An exposed phenylalanine on a helix lay at the centre of the site on the target, a bacterial [ribosomal protein bS18]-alanine N-acetyltransferase. The binder was a nanobody (VHH). All structures and binding effects reported here were computed, and none was measured.

Target sequence: MSERQLRDAEPRDLDQLLEIERAQFPEPWTRSMLLDEIGNHDSRRYRVLELAGEILGYAGVMFVLGDELHLNSIATKPGFEGSGVARALMDDLIFDAENRGVARATLEVAASNERAQRLYYHYGFSPVGVRRRYYSLTGEDALIMWAHWDEPKA

Starting nanobody sequence: DVQLVESGGGLVQPGGSLRLSCAASGFTVSGNTMGWFRQAPGKEREFIGAISWGDNIAYYADSEQGRFTISRDNSKNTLYLQMNSLRPEDTAVYYCAKKRRGSIFLRRVSAYEYWGQGTLVTVSS

In silico complex, binder last:
């Protein structure tokens, strides 16, 4: 019986990651940008959720100042939305962040992306600002969200 | 009423194996994130691992990965901890726990709302 597995992204994953990028983002990363991200183990960590060789989703973070992270990307393969992929990736990232002593996290999300915002609220993020016309192709605003994981409430 | 009952603890020689069970009632194991912890004499309760709700993704403390395996049997509403290659430092009372739905943390004792009574594992030559 095949099980879903979390692991670090590798260069062999690039074709599948690019497919998800192009399907989920109006301004997808290029192959060379994504390769640079997954290879930068000093300040990045990119993770995939895999089932029998199929990548169901991925997420990546950048570590800042030793106690902060920025969620750079989280994406679910088309057809797997609502099947727990994003939650598994978020749980994985937080499990690792807690081990590293990360105290704060930040991200940008489209103002219209209510599904992603609900996910982020669940993980302790709340909006603190707006970057107007952050997404250059769509002209859409981004919400800036922060989570504070060093406070004793969970 | 929510209840968790651990069983399967006992005396085992170094290098041996043991499977602990945690029978749950009042909620479904498959619908909840569940954790295993242990407490050695004179020490604080220590995270061993957790299994996420809805799937079979398990998370392990770095020091225990590879020796311990968390699984569940949804038809019996039971959580398992398979322990292999046991060492004297694994001697502890082992607890299963149900994570509170509002918590996003897996490693913290404070993230878990219901606990079993514990089962003693003694590893001694």
């Amino acid at each position: 019986m095949s099980e879903r597995q979390l692991r670090d992204a590798e260069p062999r994953d690039l074709d599948q990651l690019l497919e998800i990028e192009r399907a989920q983002f109006p301004e997808p990363w290029t192959r060379s940008m994504l390769l640079d991200e997954i290879g930068n183990h000093d300040s990045r960590r990119y993770r995939v959720l895999e089932l029998a060789g199929e990548i169901l989703g991925y997420a990546g973070v950048m570590f800042v100042l030793g106690d902060e992270l920025h969620l750079n990307s989280i994406a679910t393969k088309p057809g797997f939305e609502g099947s727990g992929v994003a939650r598994a990736l978020m749980d994985d990232l937080i499990f690792d962040a807690e081990n590293r002593g990360v105290a704060r996290a930040t991200l940008e999300v489209a103002a219209s992306n209510e599904r992603a915002q609900r996910l982020y609220y669940h993980y302790g993020f709340s909006p603190v600002g707006v970057r107007r016309r952050y997404y250059s192709l769509t002209g859409e605003d981004a919400l800036i969200m922060w989570a504070h994981w060093d406070e004793p409430k969970a | 009423d929510v209840q968790l009952v651990e069983s399967g603890g006992g005396l085992v020689q170094p290098g041996g194996s043991l499977r602990l069970s945690c029978a749950a009632s009042g909620f479904t194991v498959s619908g909840n994130t569940m954790g295993w912890f242990r407490q050695a004499p004179g020490k604080e309760r220590e995270f061993i691992g957790a299994i996420s709700w809805g799937d079979n993704i398990a998370y392990y403390a770095d020091s225990e990965q590879g020796r311990f395996t968390i699984s569940r049997d949804n038809s019996k509403n039971t959580l398992y901890l398979q322990m292999n290659s046991l060492r004297p430092e694994d001697t502890a009372v082992y607890y299963c726990a149900k994570k509170r739905r509002g918590s996003i943390f897996l490693r913290r004792v404070s993230a878990y709302e219901y606990w079993g009574q514990g089962t003693l594992v003694t590893v001694s030559s």

Residues were numbered sequentially along each chain, without an antibody scheme. In the starting model, that phenylalanine, target F95, was surrounded by the binder's framework F47, CDR2 Y59, and CDR3 L106 and R107. Binder I104 and F105 covered a neighbouring patch around target I94 and W149, while binder R108 formed a salt bridge with target E98. Each variant was made from, and compared with, the best design so far, termed the parent sequence.

Variant 1 changed G to T at position 31, D to L at 55, R to A at 101 and F to L at 105, and predicted binding was stronger. Unlike the aspartate, binder L55 rested against target R4 and G84, a plausible source of the gain. Binder L105 kept target E98 and W149 but lost I94, and T31 and A101 made no lasting contact. All four edits entered the parent sequence.

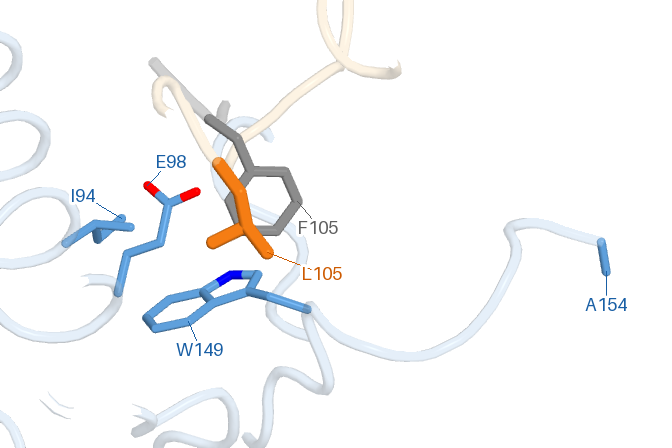
F to L at position 105 near target I94, E98 and W149, with the old side chain gray, the new one orange and target residues blue. Throughout, dashed lines are the polar contacts of just the one model drawn; the description keeps to bonds found in a majority of the models.

With Y to I at position 59 and I to T at 104, predicted affinity fell sharply in variant 2. Binder Y59 had contacted target L6, D91, D92 and F95 and hydrogen-bonded to the A88 backbone, while binder I104 had met target I94, Y123 and W149. The variant could not be placed reliably, so lost packing was only an inferred cause.

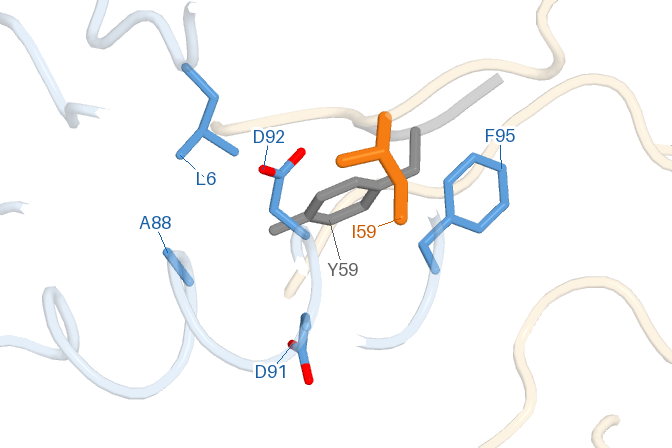
Y to I at position 59, with target L6, A88, D91, D92 and F95.

Variant 3 carried Y to R at position 59 and R to G at 108, and its predicted binding was much weaker. No dependable binding geometry emerged. Arginine may have been a poor substitute for the ring despite nearby target D91 and D92, and glycine may have loosened a stretch of CDR3 backbone that had bonded to target E98.

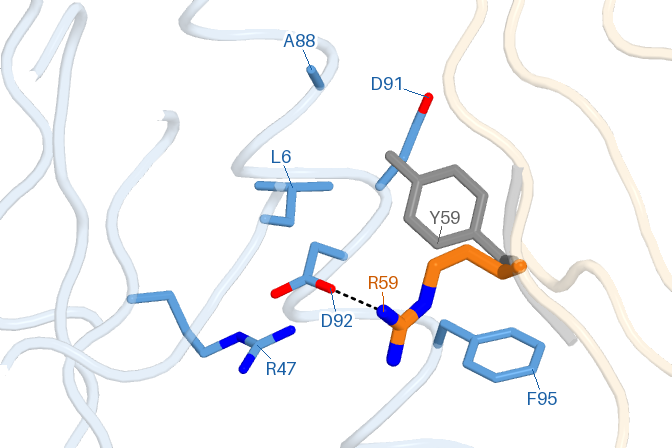
Y to R at position 59, with target L6, R47, D91, D92 and F95.

Y to N at position 59 and L to F at 106 lowered predicted affinity in variant 4. Of the tyrosine's partners, binder N59 retained only target F95. Binder F106 reached further than leucine, adding target D91 and I94, but binder R107 lost target N99 and its hydrogen bond to the F95 backbone. The added packing apparently did not cover the losses.

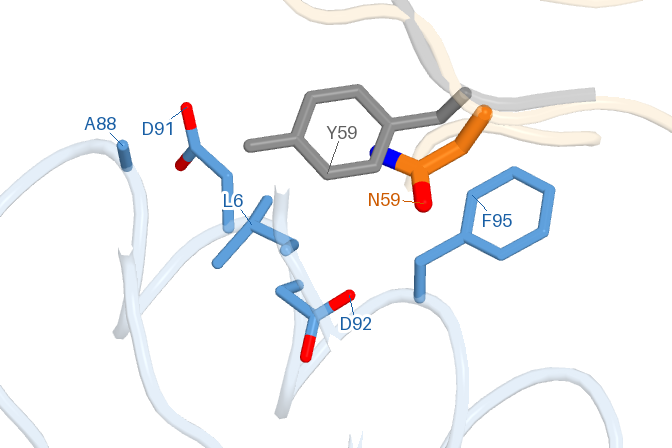
Y to N at position 59 beside target L6, A88, D91, D92 and F95.

Variant 5 combined L to V at position 55, I to V at 104, L to R at 105 and L to Y at 106; predicted binding was far weaker. The replaced side chains had all touched the target, those in CDR3 around its I94, F95 and W149. A charge beside that nonpolar patch may have been costly, but the modelled complex was too uncertain to tell.

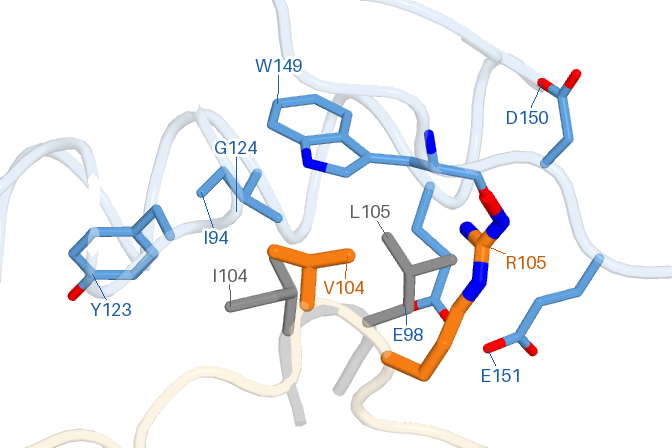
L to R at position 105 and I to V at 104, with target I94, E98, Y123 and W149.

In variant 6, W to D at position 53 and I to V at 104 raised predicted affinity. The smaller V104 still reached target I94, Y123 and W149. Position 53 gave up its contact with target R87 and put a negative charge near target D91, normally a liability, so the contacts did not explain the gain. This variant became the parent sequence.

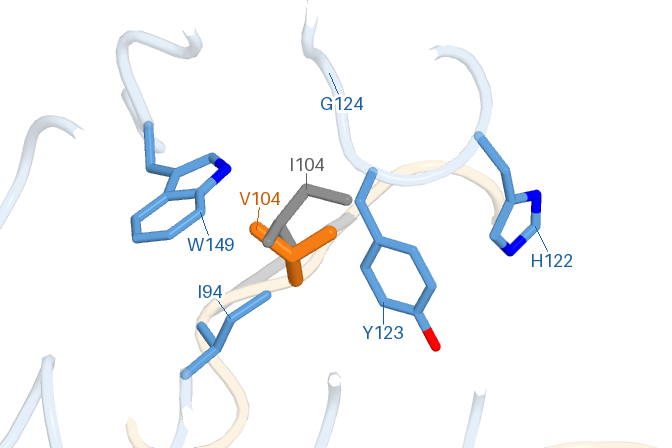
I to V at position 104, with target I94, Y123 and W149.

Variant 7 introduced Y to R at position 59, S to D at 103 and L to D at 106, and predicted affinity fell steeply. Binder S103 had made no persistent contact, but Y59 and L106 had both lain against target F95. Although no reliable complex was obtained, aspartate at 106 seemed ill suited to an aromatic surface bordered by target E98.

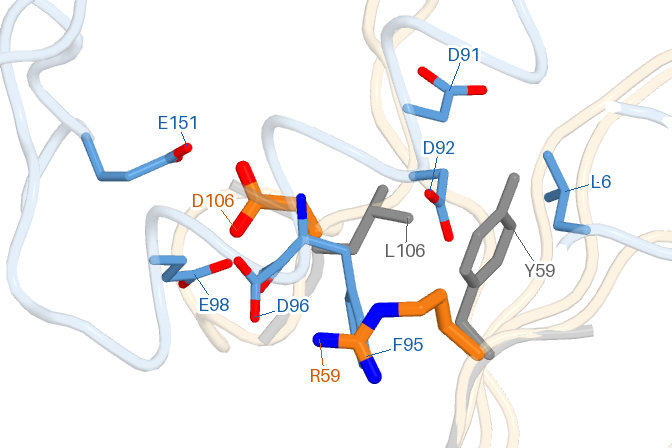
Y to R at position 59 and L to D at 106, laid onto the parent sequence's pose near target D91, D92, F95 and E98.

For variant 8, with S to R at position 52, D to W at 53, L to D at 55 and V to I at 104, predicted binding was much weaker. Binder R52 gained a salt bridge to target D91, and I104 kept the valine's partners. However, W53 found no stable contact, position 55 left target R4 and G84, and binder Y59 lost its hydrogen bond to target A88, suggesting a poorer fit of CDR2.

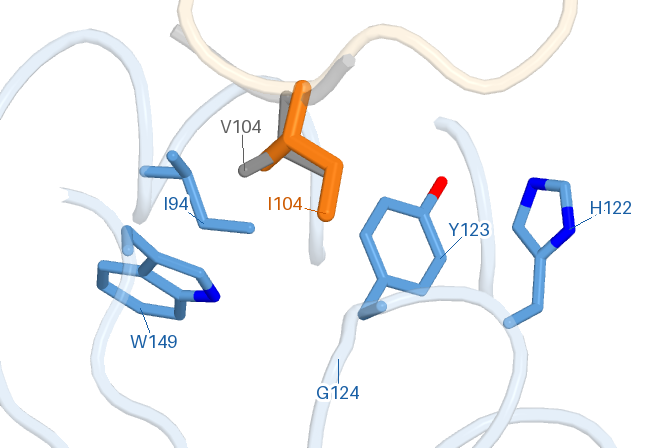
V to I at position 104 beside target I94, Y123 and W149.

Variant 9 changed Y to K at position 59, L to T at 106, R to Y at 108 and S to K at 110, with a large fall in predicted affinity. Binder K59 paired with target D92 but gave up target L6, A88 and D91. The salt bridge from position 108 to target E98 also disappeared, and binder R107 lost part of its hold. The new ion pair was seemingly too little compensation.

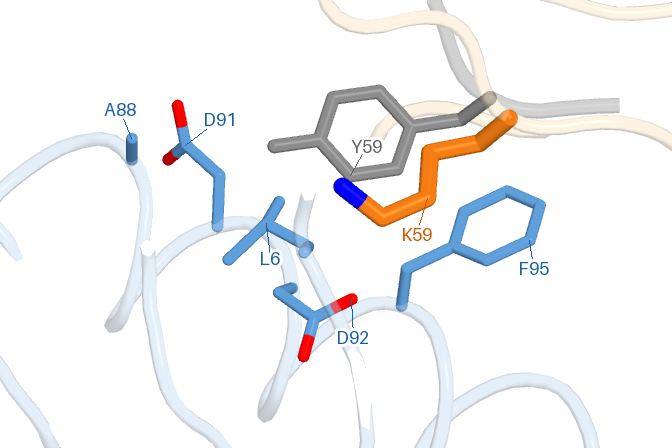
Y to K at position 59, with target L6, A88, D91, D92 and F95.

L to D at position 55 and L to F at 105, both returns to starting residues, weakened predicted binding in variant 10. Binder F105 regained target I94, whereas binder D55 only grazed target G84 and A88. This pointed to the loss of L55 as the likelier cause, although the edits were not separated.

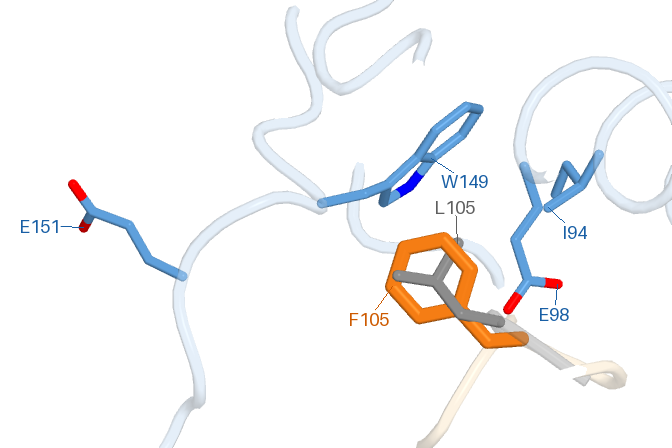
L to F at position 105, with target I94, E98 and W149.

Variant 11 carried V to F at position 29, A to V at 58, R to L at 107 and R to S at 108, and predicted affinity dropped substantially. Positions 29 and 58 stayed out of steady contact. Binder L107 preserved packing against target F95, E98 and N99 but not the hydrogen bond to the F95 backbone, and binder S108 could form no salt bridge. The arginines' polar ends therefore appeared to matter.

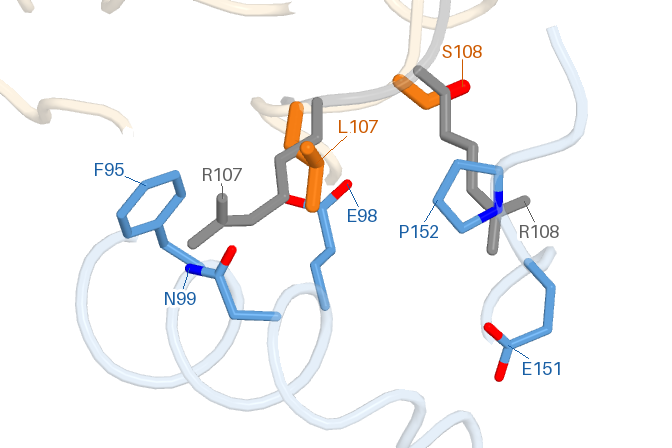
R to L at position 107 and R to S at 108, with target F95, E98 and N99.

After S to T at position 52, I to V at 57, L to D at 106 and R to K at 107, predicted binding of variant 12 was far weaker. Its placement on the target was unresolved. Binder L106 and R107 had covered target F95 and offered their backbones to target E98, an arrangement that an aspartate could have disturbed by charge repulsion.

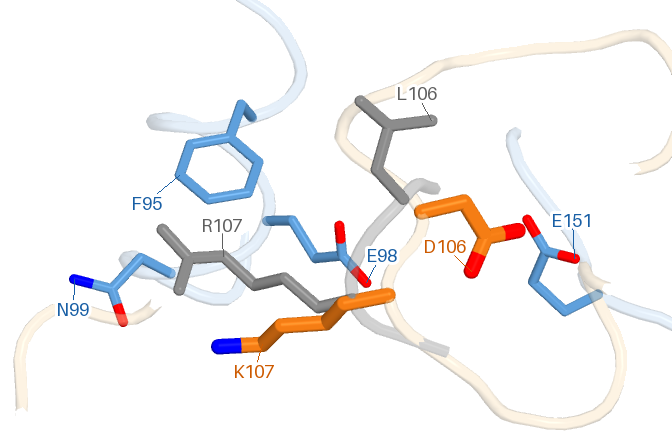
R to K at position 107 and L to D at 106, laid onto the parent sequence's pose near target F95, E98 and N99.

Variant 13 paired S to R at position 52 with R to A at 107, and predicted affinity fell markedly. Binder R52 again formed a salt bridge with target D91. Binder A107 kept only its backbone hydrogen bond to target E98, so removal of the long side chain from target F95 and N99 probably contributed, though R52 may have carried its own cost.

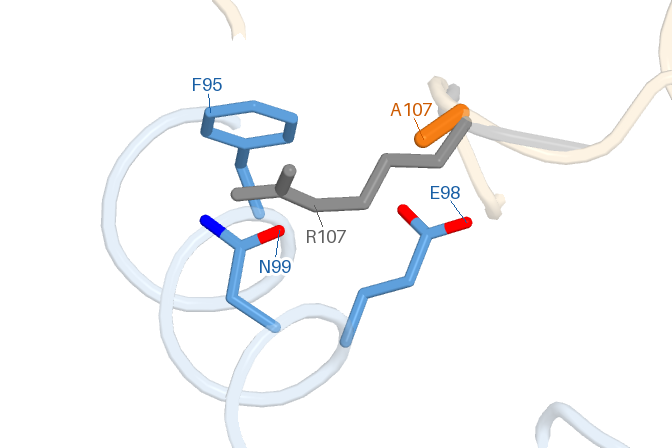
R to A at position 107, with target F95, E98 and N99.

L to V at position 55, L to Y at 106 and R to E at 108 made predicted binding much weaker in variant 14. Binder V55 touched target A88 in place of R4 and G84, and binder Y106 gained a hydrogen bond to target D91. The charge reversal at 108 replaced a salt bridge to target E98 with a glancing, presumably repulsive, approach.

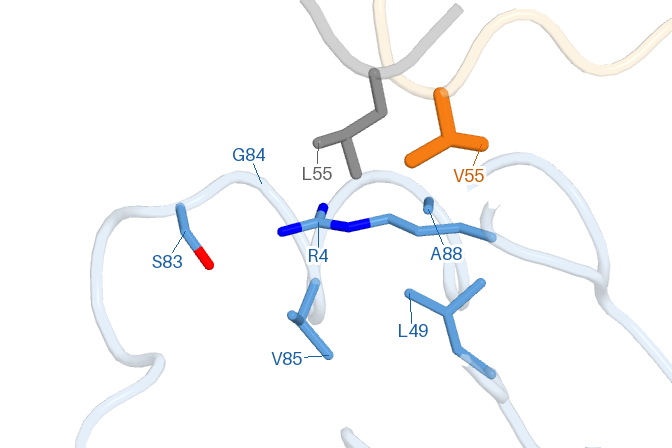
L to V at position 55, with target R4, G84 and A88.

Variant 15 comprised L to H at position 55, Y to I at 59, V to S at 104 and L to H at 105; predicted affinity fell a long way. The edits removed the tyrosine's ring and hydroxyl and made other packing positions more polar. Without a trustworthy model of the complex, their separate effects remained unknown.

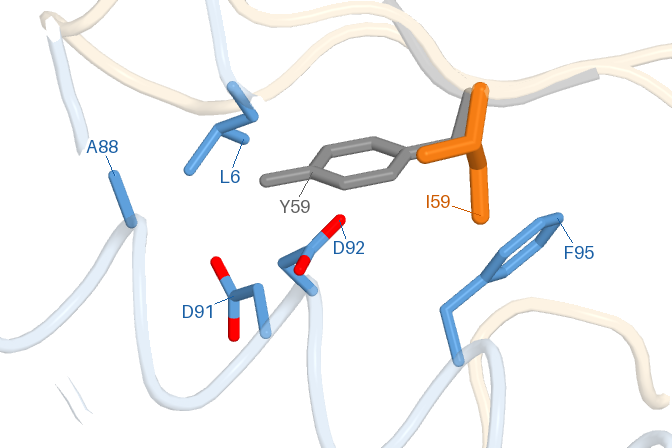
Y to I at position 59, laid onto the parent sequence's pose near target L6, A88, D91, D92 and F95.

With I to V at position 57, V to S at 104 and R to K at 108, variant 16 had much weaker predicted binding. Binder V57 still met target L6. Binder S104 hydrogen-bonded to the backbone of target Y123 but lost target I94, and binder K108 scarcely reached target E98. Nonpolar packing at 104, arginine's reach at 108, or both seemed important.

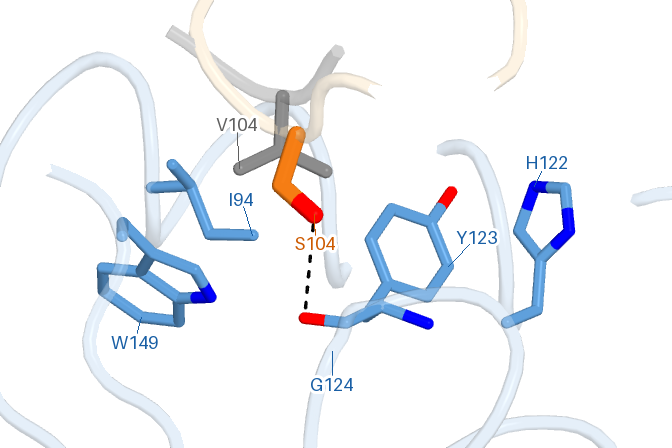
V to S at position 104, with target I94, Y123 and W149.

Variant 17 changed V to F at position 29, S to T at 52 and L to Y at 105, and predicted affinity rose. Binder Y105 added target I94 to the leucine's contacts with E98 and W149, and binder R108 gained packing against target E98. Since F29 had no steady contact and T52 only brushed target D91, the ring at 105 was the likeliest contributor. All three edits passed into the parent sequence.

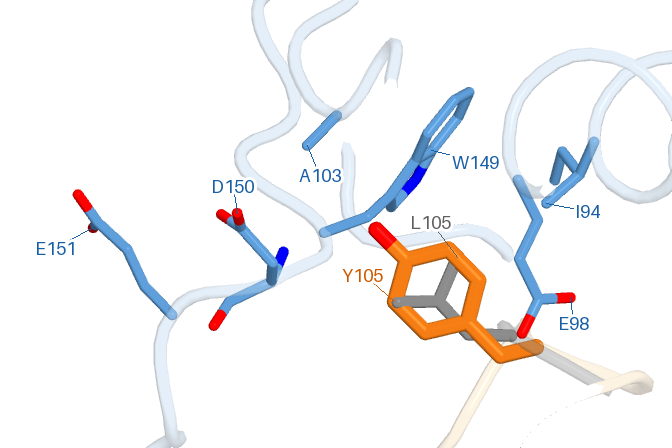
L to Y at position 105 beside target I94, E98 and W149.

In variant 18, L to D at position 55 and Y to L at 105 left predicted binding far weaker. Binder D55 traded the leucine's packing for a salt bridge with target R4. Binder L105 lost target I94, and binder R108 lost both its packing and its salt bridge with target E98, hinting that the tyrosine had helped to position the loop.

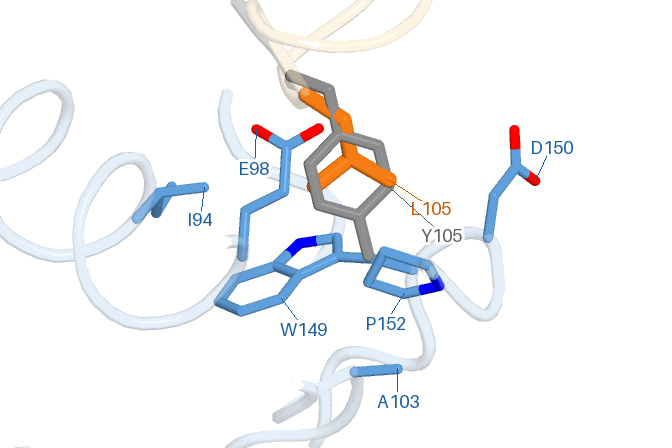
Y to L at position 105, with target I94, E98 and W149.

Variant 17 was the best design overall, with much stronger predicted binding than the starting nanobody and a confidently modelled interface. It differed from the start by carrying F29, T31, T52, D53, L55, A101, V104 and Y105.

Final sequence: DVQLVESGGGLVQPGGSLRLSCAASGFTFSTNTMGWFRQAPGKEREFIGAITDGLNIAYYADSEQGRFTISRDNSKNTLYLQMNSLRPEDTAVYYCAKKRAGSVYLRRVSAYEYWGQGTLVTVSS

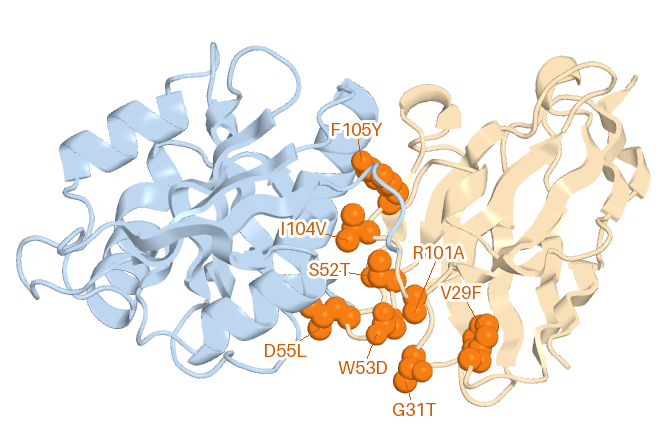
The final complex, with the target pale blue, the binder pale orange and side chains that differ from the start as orange spheres.

Because every variant carried several edits, preferences at single positions remained inferences. The predictions favored a binder that enclosed target F95 with F47, Y59, L106 and R107. Tyrosine at 59 supplied both a broad ring and a hydrogen bond to the backbone of target A88, and every variant replacing it had weaker predicted binding. The same held for leucine at 106 and arginine at 107 and 108. The backbones of these three held target E98, while the arginine side chains bonded to the backbone of target F95 and paired with E98, respectively.

At the edges of the site, the predictions favored valine or isoleucine at 104 against target I94, Y123 and W149, an aromatic ring at 105 that reached target I94, leucine at 55 against target R4 and G84, and an aliphatic side chain at 57 against target L6. They disfavored small polar residues at 104, aspartate at 55 or 106, and replacement of either interface arginine, even by lysine. New salt bridges to target R4, D91 or D92 never came with higher predicted affinity when existing packing was given up in the same variant.